The target is the bacterial S23 ribosomal protein: MSMQFEELEVRKLAREITNKFAKIFYSPKFRNYSFQDQIMRACISVGNNIAEWRERSSNKEFVKFLYYSKWSIWEVRNMVYYALDFAYIDEKTYTELIHECRNLSVKISNFIKALK

The starting minibinder has this sequence: DEREERRRERLKEQLEDLKELLEEFEEDFEEDDDDDDEEAREELKEMKELEARIEKALNGDNLEKSIAEISQAFRKIFVKV

The two are predicted to dock like this:
């Protein structure tokens, strides 16, 4: 089983998603700093939870952190809904971000299966 | 109104996705988590209770409030020590 390939893939996607969110919410024209802080923290938590596997001595604990990463993705998706509802993003952007979040969550599920 | 219907569908999708996440976690840990981790058993119990709240919310009339409450409850499970 090659955990290195799956790890590299999900870490790359998490970084790419975080960079996309940063371009939107760290934009100079964005003024809701509390929302900015919350959504960017949630994005960063996705990658941080994936990275925890290097610090764990058992696959069972690492799988738990991969579920924490999926939880963080769900939090991001919830905030993307509010970003649409508040008109911070348009429906096209909403659809793109939701699709990327779901794609990452699926790939994390595949990583979990590879660890079992 | 079509806009309100799309909004409700998005909120329902959010709750359904969380339910699936909880079910996936439970499947992996209920059957494979044997014995000595009392913290894990308490987390599973709290997640099952949350699933019941999600099902009730999917049939309820204030999805935004339900999602906020469910999200907060789910966060407490992760932060609980």
């Amino acid at each position: 089983m090659s955990m290195q390939f799956e790890e590299l893939e999900v870490r790359k996607l998490a970084r790419e998603i975080t960079n996309k969110f940063a371009k939107i919410f760290y934009s100079p024209k964005f003024r809701n700093y509390s929302f900015q802080d919350q959504i960017m923290r949630a994005c960063i938590s996705v990658g941080n939870n994936i990275a925890e596997w290097r610090e764990r001595s058992s696959n069972k604990e690492f799988v738990k952190f991969l579920y924490y990463s999926k939880w963080s993705i769900w939090e991001v998706r919830n905030m993307v809904y509010y970003a649409l509802d508040f008109a911070y993003i348009d429906e096209k952007t909403y659809t793109e971000l939701i699709h990327e979040c779901r794609n990452l969550s699926v790939k994390i599920s595949n990583f979990i299966k590879a660890l079992k | 109104d079509e806009r309100e219907e799309r909004r409700r569908e998005r909120l329902k999708e959010q709750l359904e996705d969380l339910k699936e996440l909880l079910e996936e976690f439970e499947e992996d840990f209920e059957e494979d988590d044997d014995d000595d981790d009392e913290e894990a058993r308490e987390e599973l119990k709290e997640m099952k209770e949350l699933e019941a709240r999600i099902e009730k919310a999917l049939n309820g009339d204030n999805l935004e409030k339900s999602i906020a409450e469910i999200s907060q409850a789910f966060r407490k499970i992760f932060v609980k020590v």

All structures and binding effects described here are computed rather than measured, and the predictions may be mistaken.

## Variant 1

With L18W in the binder's first helix and D33Q in a loop, the modelled interface deteriorates sharply. Trp18 lies against target Trp74, as leucine did, while position 33 has no lasting contact in either form. Nearby, binder Arg10 and Asp17 lose packing against target Leu84 and Arg77. The bulky indole may unsettle the helix, although the loop mutation cannot be excluded.

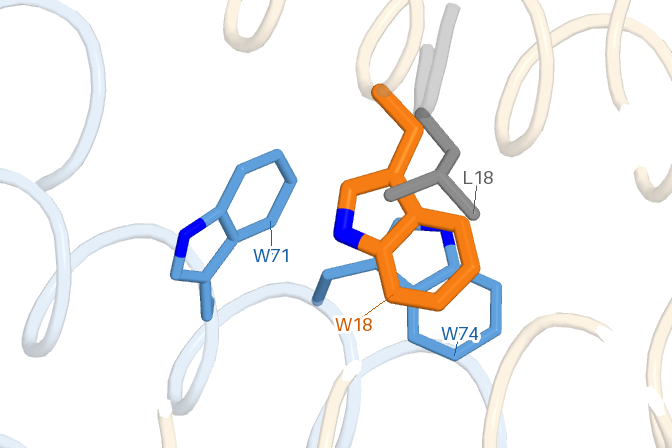
L18W beside target Trp71 and Trp74, with the old side chain gray, the new one orange and target residues blue. Dashes in these pictures mark polar contacts in a single prediction; the text counts only contacts that most of the models share.

## Variant 2

D17T and E24Q, both in the first helix, are predicted to be neutral together. Thr17 trades salt bridges with target Arg77 and Arg102 for a hydrogen bond to Arg77 and packing on Trp74. Gln24 stays against target Tyr67 but gives up the salt bridge to Lys70 and the hydrogen bond to Ser109. Neither negative charge appears essential, and the starting design remains the parent.

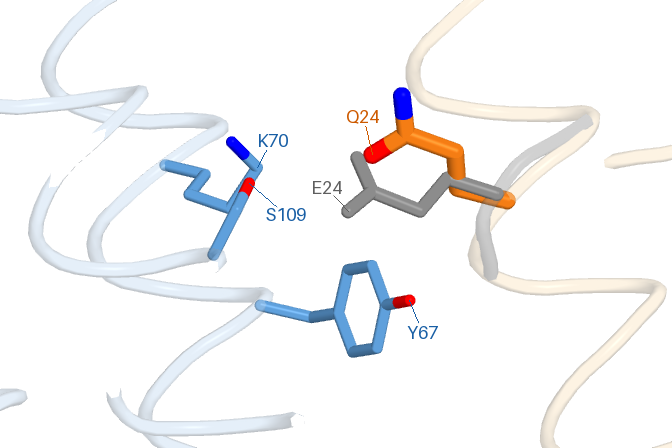
E24Q with target Tyr67, Lys70 and Ser109.

## Variant 3

Combining D17R with F78Y in the third helix leaves predicted binding essentially unchanged. Arg17 replaces salt bridges with a positive charge close to target Lys70 and Arg77, but also reaches Trp74 and hydrogen-bonds to Ser105. Tyr78 keeps the phenylalanine's contact with target Tyr68, adds Trp71, and hydrogen-bonds to Glu75. These additions may offset the repulsion.

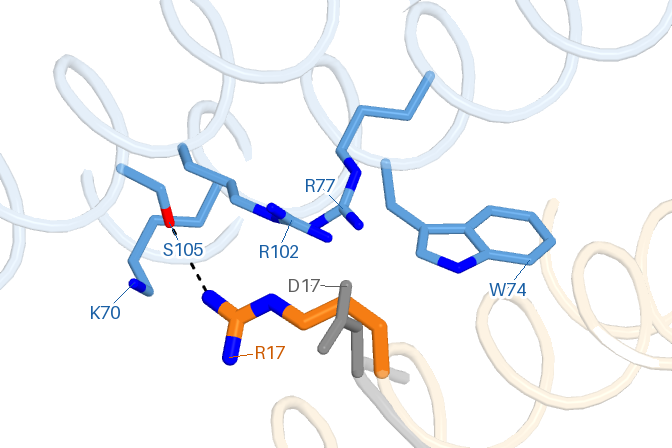
D17R among target Lys70, Trp74, Arg77, Arg102 and Ser105.

## Variant 4

L11E, L18R and F29A in the first helix, with I67V in the third, bring a large predicted loss. Glu11 and Arg18 still meet target Tyr81 and Trp74, respectively, but put charges where leucines covered aromatic rings. Ala29 loses the phenylalanine's contacts with target Lys60, Val63 and Tyr67, and position 67 loses an already marginal contact. The cost of shielding charges from water is a plausible cause, though no mutation is isolated.

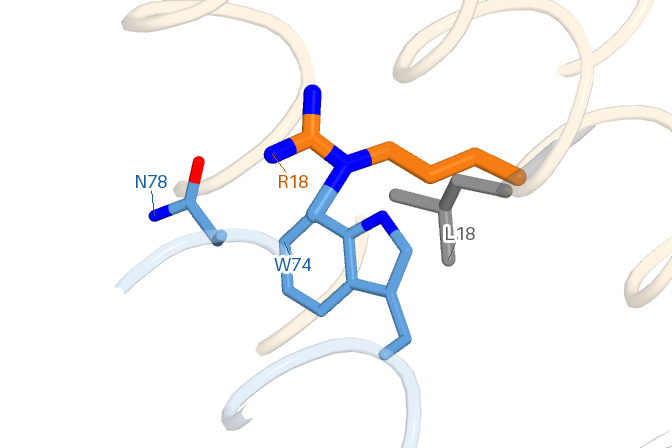
L18R near target Trp74 and Asn78.

## Variant 5

The variant carrying D17N, E24K and D28Y in the first helix and R75K in the third is predicted to bind more weakly. Asn17, Lys24 and Lys75 only graze the target. Tyr28 rests on target Val63, Tyr67 and Lys116, without the aspartate's hydrogen bond to Tyr67 or salt bridge to Lys116. Every mutated position loses its ion pairing, so the cost may be cumulative.

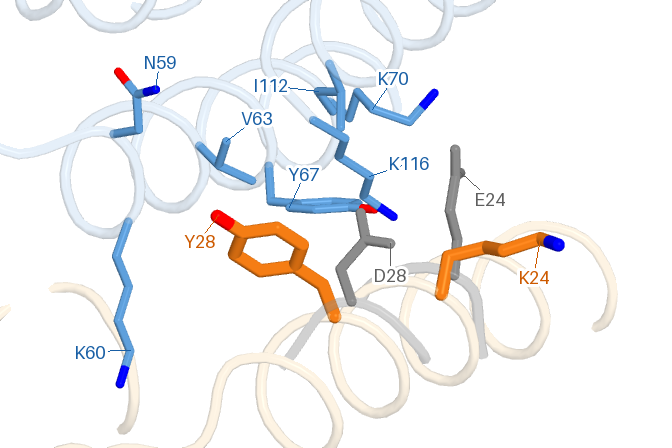
D28Y and E24K near target Val63, Tyr67, Lys70 and Lys116.

## Variant 6

E13Y and Q14A, neighbors in the first helix, are predicted to be strongly deleterious. Tyr13 finds no partner to replace the salt bridge with target Arg102. Ala14 keeps a backbone hydrogen bond with target Trp74 and touches its side chain, but loses the glutamine's packing and hydrogen bond with Arg77. Binder Arg6, Arg7 and Arg10 also shed contacts, suggesting that this end of the helix sits less securely.

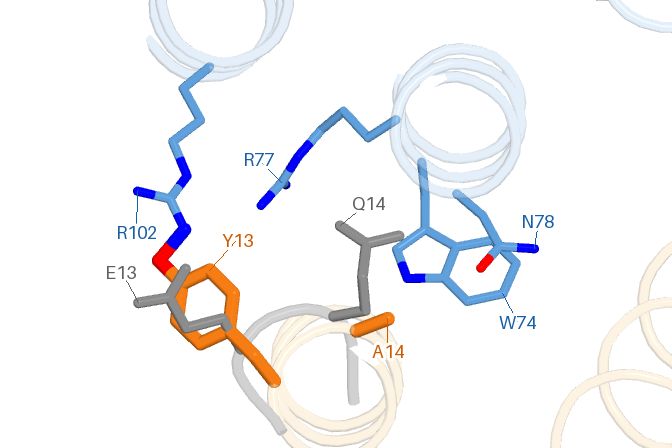
Q14A and E13Y with target Trp74, Arg77, Asn78 and Arg102.

## Variant 7

R6M and F29L, toward opposite ends of the first helix, yield neither a predicted gain nor a loss. Met6 cannot form the salt bridge to target Glu91, and Leu29 no longer holds against target Lys60, Val63 or Tyr67. Meanwhile binder Leu18 and Leu21 pick up target Trp71. The outer contacts seem dispensable, or else compensated by this central packing.

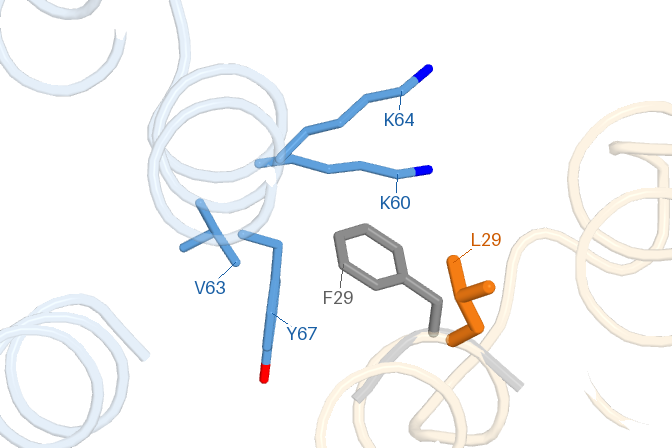
F29L beside target Lys60, Val63, Lys64 and Tyr67.

## Variant 8

The modelled interface holds level under R6E, L18Q and E24Q in the first helix and F78I in the third. Glu6 abandons target Glu91, and Gln24 again keeps only its Tyr67 contacts. Gln18 and Ile78 preserve packing on target Trp74 and Tyr68, respectively. Glutamine is uncharged and nearer leucine in size than tryptophan or arginine, which may explain its tolerance at position 18.

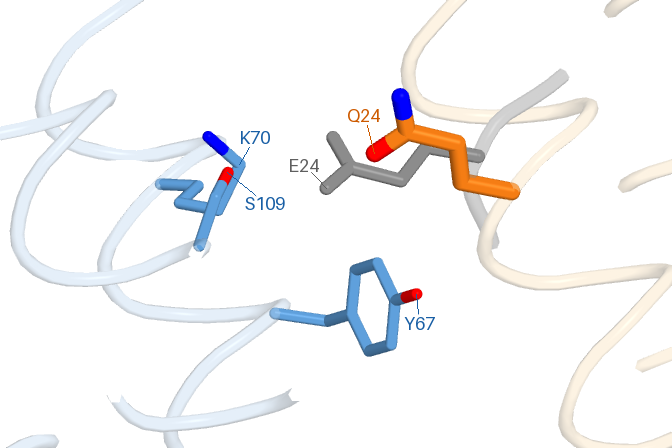
E24Q alongside target Tyr67, Lys70 and Ser109.

## Variant 9

R10A in the first helix and F74Y in the third produce a predicted loss. Arg10 laid its long side chain across target Tyr81, Leu84 and Tyr94 and paired with Glu91; alanine retains only Tyr81. Binder Tyr74 stays on target Trp71 and adds hydrogen bonds to the backbone of Trp71 and Ser72. Removing the arginine is the likelier cause, but a cost from the larger ring remains possible.

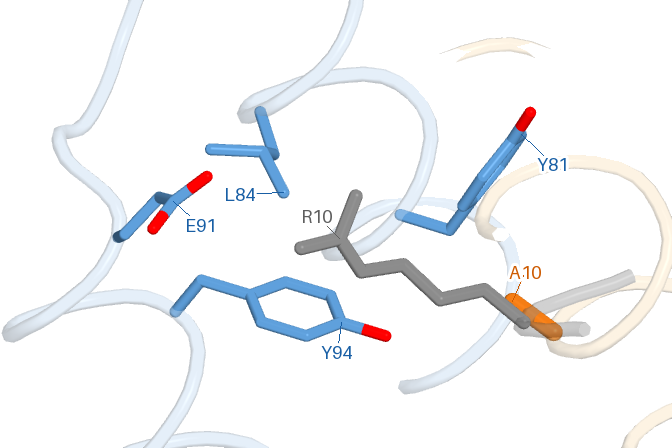
R10A with target Tyr81, Leu84, Glu91 and Tyr94.

## Variant 10

L11I, Q14L and F29L in the first helix, plus R75G in the third, are predicted to be neutral overall. Ile11 keeps target Tyr81. Leu14 gives up the hydrogen bond to target Arg77 but spreads its packing to Asn78 and Tyr81. Leu29 and Gly75 lose contact, the latter forfeiting target Trp71 and the salt bridge to Glu75. A benefit at one site could be masked by losses at the others.

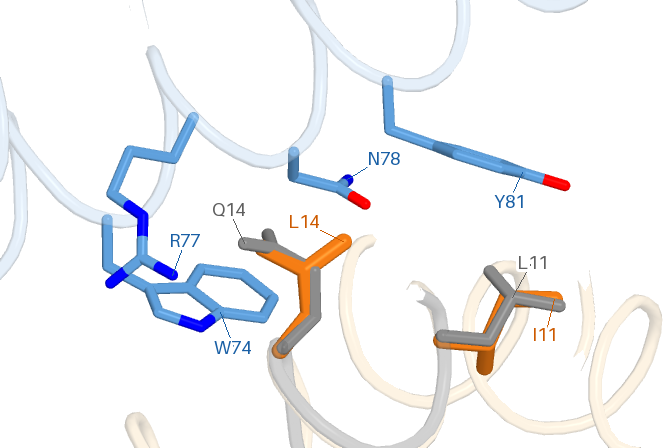
Q14L and L11I against target Trp74, Arg77, Asn78 and Tyr81.

## Variant 11

Predicted binding hardly moves with F25Q and F29L in the first helix and E64R and F74H in the third. Arg64 turns an unfavorable approach to target Asp85 into a salt bridge and hydrogen-bonds to Tyr81. Gln25 stays on target Tyr67 and hydrogen-bonds to Trp71, which His74 also touches. However, Leu29 disengages, and binder Glu43 loses its salt bridge to target Lys64. Better local charge matching thus brings no net predicted gain.

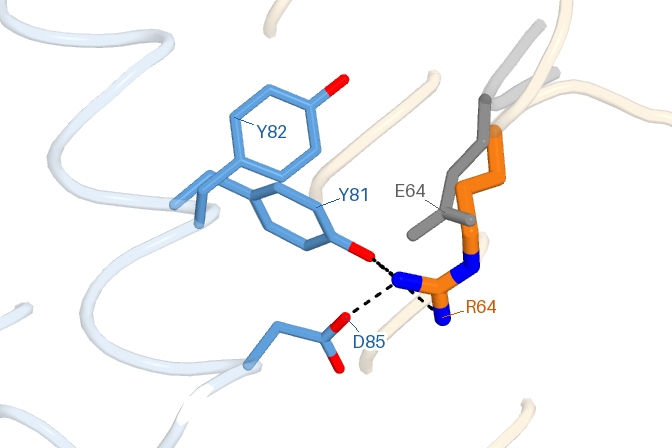
E64R near target Tyr81, Tyr82 and Asp85.

## Variant 12

R10P and E24L in the first helix, E43K in the second and F78K in the third are predicted to weaken binding greatly. Pro10 loses nearly all the arginine's contacts and, lacking an amide hydrogen, probably disturbs the helix. Leu24 touches target Tyr67 without polar bonds, and Lys43 cannot pair with target Lys64. Lys78 leaves target Tyr68 for Trp71 and a salt bridge with Glu75, evidently too little compensation.

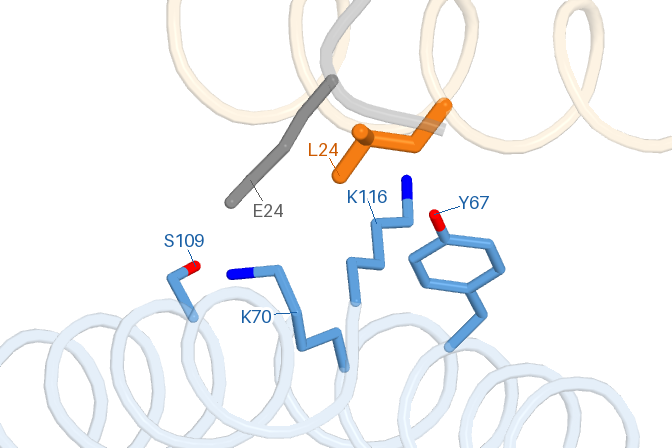
E24L with target Tyr67, Lys70, Ser109 and Lys116.

## Variant 13

With F74G and V79K in the third helix, the modelled interface improves, and this variant becomes the parent. Gly74 scarcely reaches target Trp71, where phenylalanine packed, and neither residue at position 79 makes a persistent contact here. Elsewhere, binder Leu18 gains target Trp71 and binder Glu43 hydrogen-bonds to target Tyr68. Removing the ring might let the helices settle differently, but the contacts do not clearly explain the gain or assign it to either mutation.

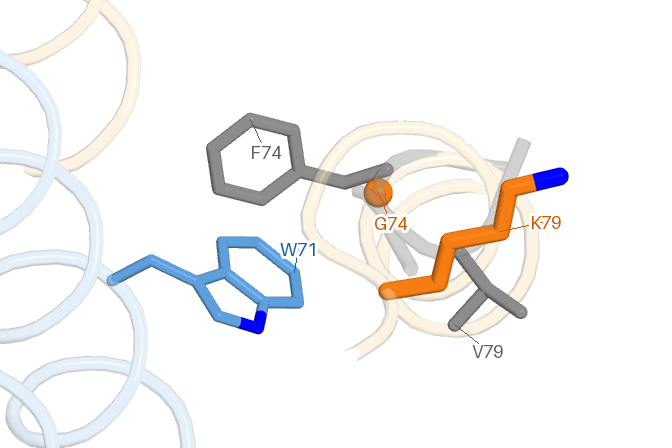
F74G beside target Trp71.

## Variant 14

L11I and Q14L in the first helix, S71A in the third and V81Q at the C-terminus give a predicted gain, and all are carried forward. Leu14 packs among target Trp74, Arg77, Asn78 and Tyr81, where glutamine packed only on Arg77. Ile11 and Ala71 maintain contact with target Tyr81 and Trp74, respectively, while Gln81 newly reaches target Tyr68. Fuller nonpolar coverage of the rings is a reasonable explanation. Because L11I and Q14L also appeared in a neutral variant, the accompanying mutations or the new parent probably matter.

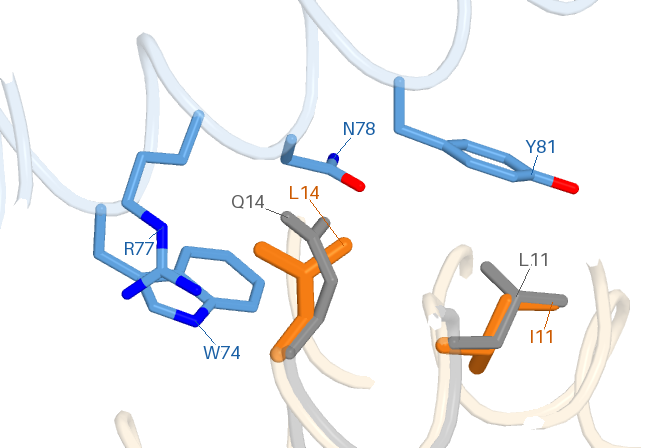
Q14L and L11I among target Trp74, Arg77, Asn78 and Tyr81.

## Variant 15

R7G, R10D, L14V and F25K, all in the first helix, make the modelled interface deteriorate severely. Gly7 loses the salt bridge to target Asp85. Asp10 hydrogen-bonds to target Tyr94 but gives up Leu84 and the pairing with Glu91. The shorter Val14 no longer reaches target Tyr81, and Lys25 keeps target Tyr67 but not Lys64. Stripping both arginines from an acidic patch probably contributes, alongside the thinner packing.

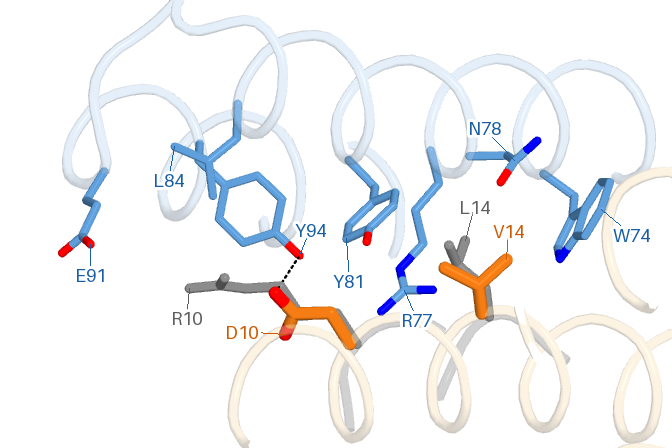
L14V and R10D with target Trp74, Arg77, Tyr81, Leu84, Glu91 and Tyr94.

## Variant 16

F25R in the first helix and I67L in the third are predicted to be neutral, so the parent stands. Arg25 stays on target Tyr67 but loses Lys64, while Leu67 extends from target Trp74 to Tyr81. Binder Glu24 and Glu31 gain salt bridges to target Lys70 and Lys116, as binder Leu14 and Phe29 lose some packing. These exchanges appear to balance.

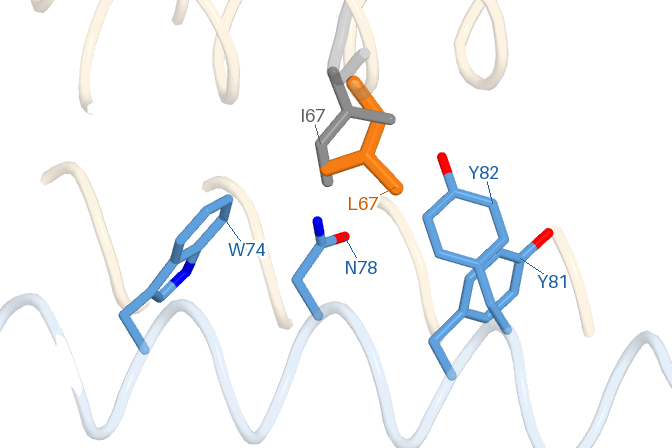
I67L near target Trp74, Asn78, Tyr81 and Tyr82.

## The design and its target

The best design is variant 14, which carries L11I, Q14L, S71A, F74G, V79K and V81Q. It is predicted to bind far more tightly than the starting design, with a confidently modelled interface in which binder Lys79 now pairs with target Glu75.

Its sequence is: DEREERRRERIKELLEDLKELLEEFEEDFEEDDDDDDEEAREELKEMKELEARIEKALNGDNLEKSIAEIAQAGRKIFKKQ

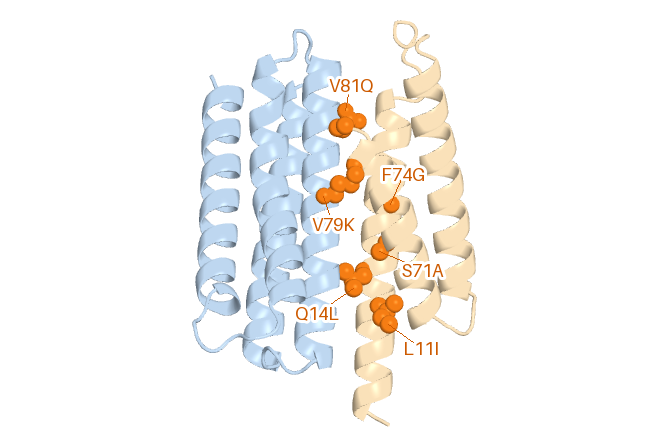
The whole final complex, with the target pale blue, the binder pale orange and side chains that differ from the start as orange spheres.

The predictions favor a binder that covers the target's aromatic row of Tyr67, Tyr68, Trp71, Trp74 and Tyr81 with well-fitted, mostly nonpolar side chains. On the binder, that means isoleucine or leucine at 11, leucine at 14 and 18, and a hydrophobic or aromatic residue at 78. Small residues at 71 and 74 suit the best design, though their separate effects are unknown.

Around this core, the predictions favor Arg10, which combines packing with a salt bridge to target Glu91; every variant replacing it fares worse. Binder Arg7, Asp28 and Glu43 complement target Asp85, Lys116 and Lys64 and seem worth keeping. Binder positions 6, 17, 24, 25 and 29 accept some substitutions.

The predictions argue against tryptophan or arginine at binder position 18, alanine or valine at 14, proline within the first helix, and removing many salt bridges at once. Each caution rests on combined mutations, and an added contact does not by itself bring a predicted gain.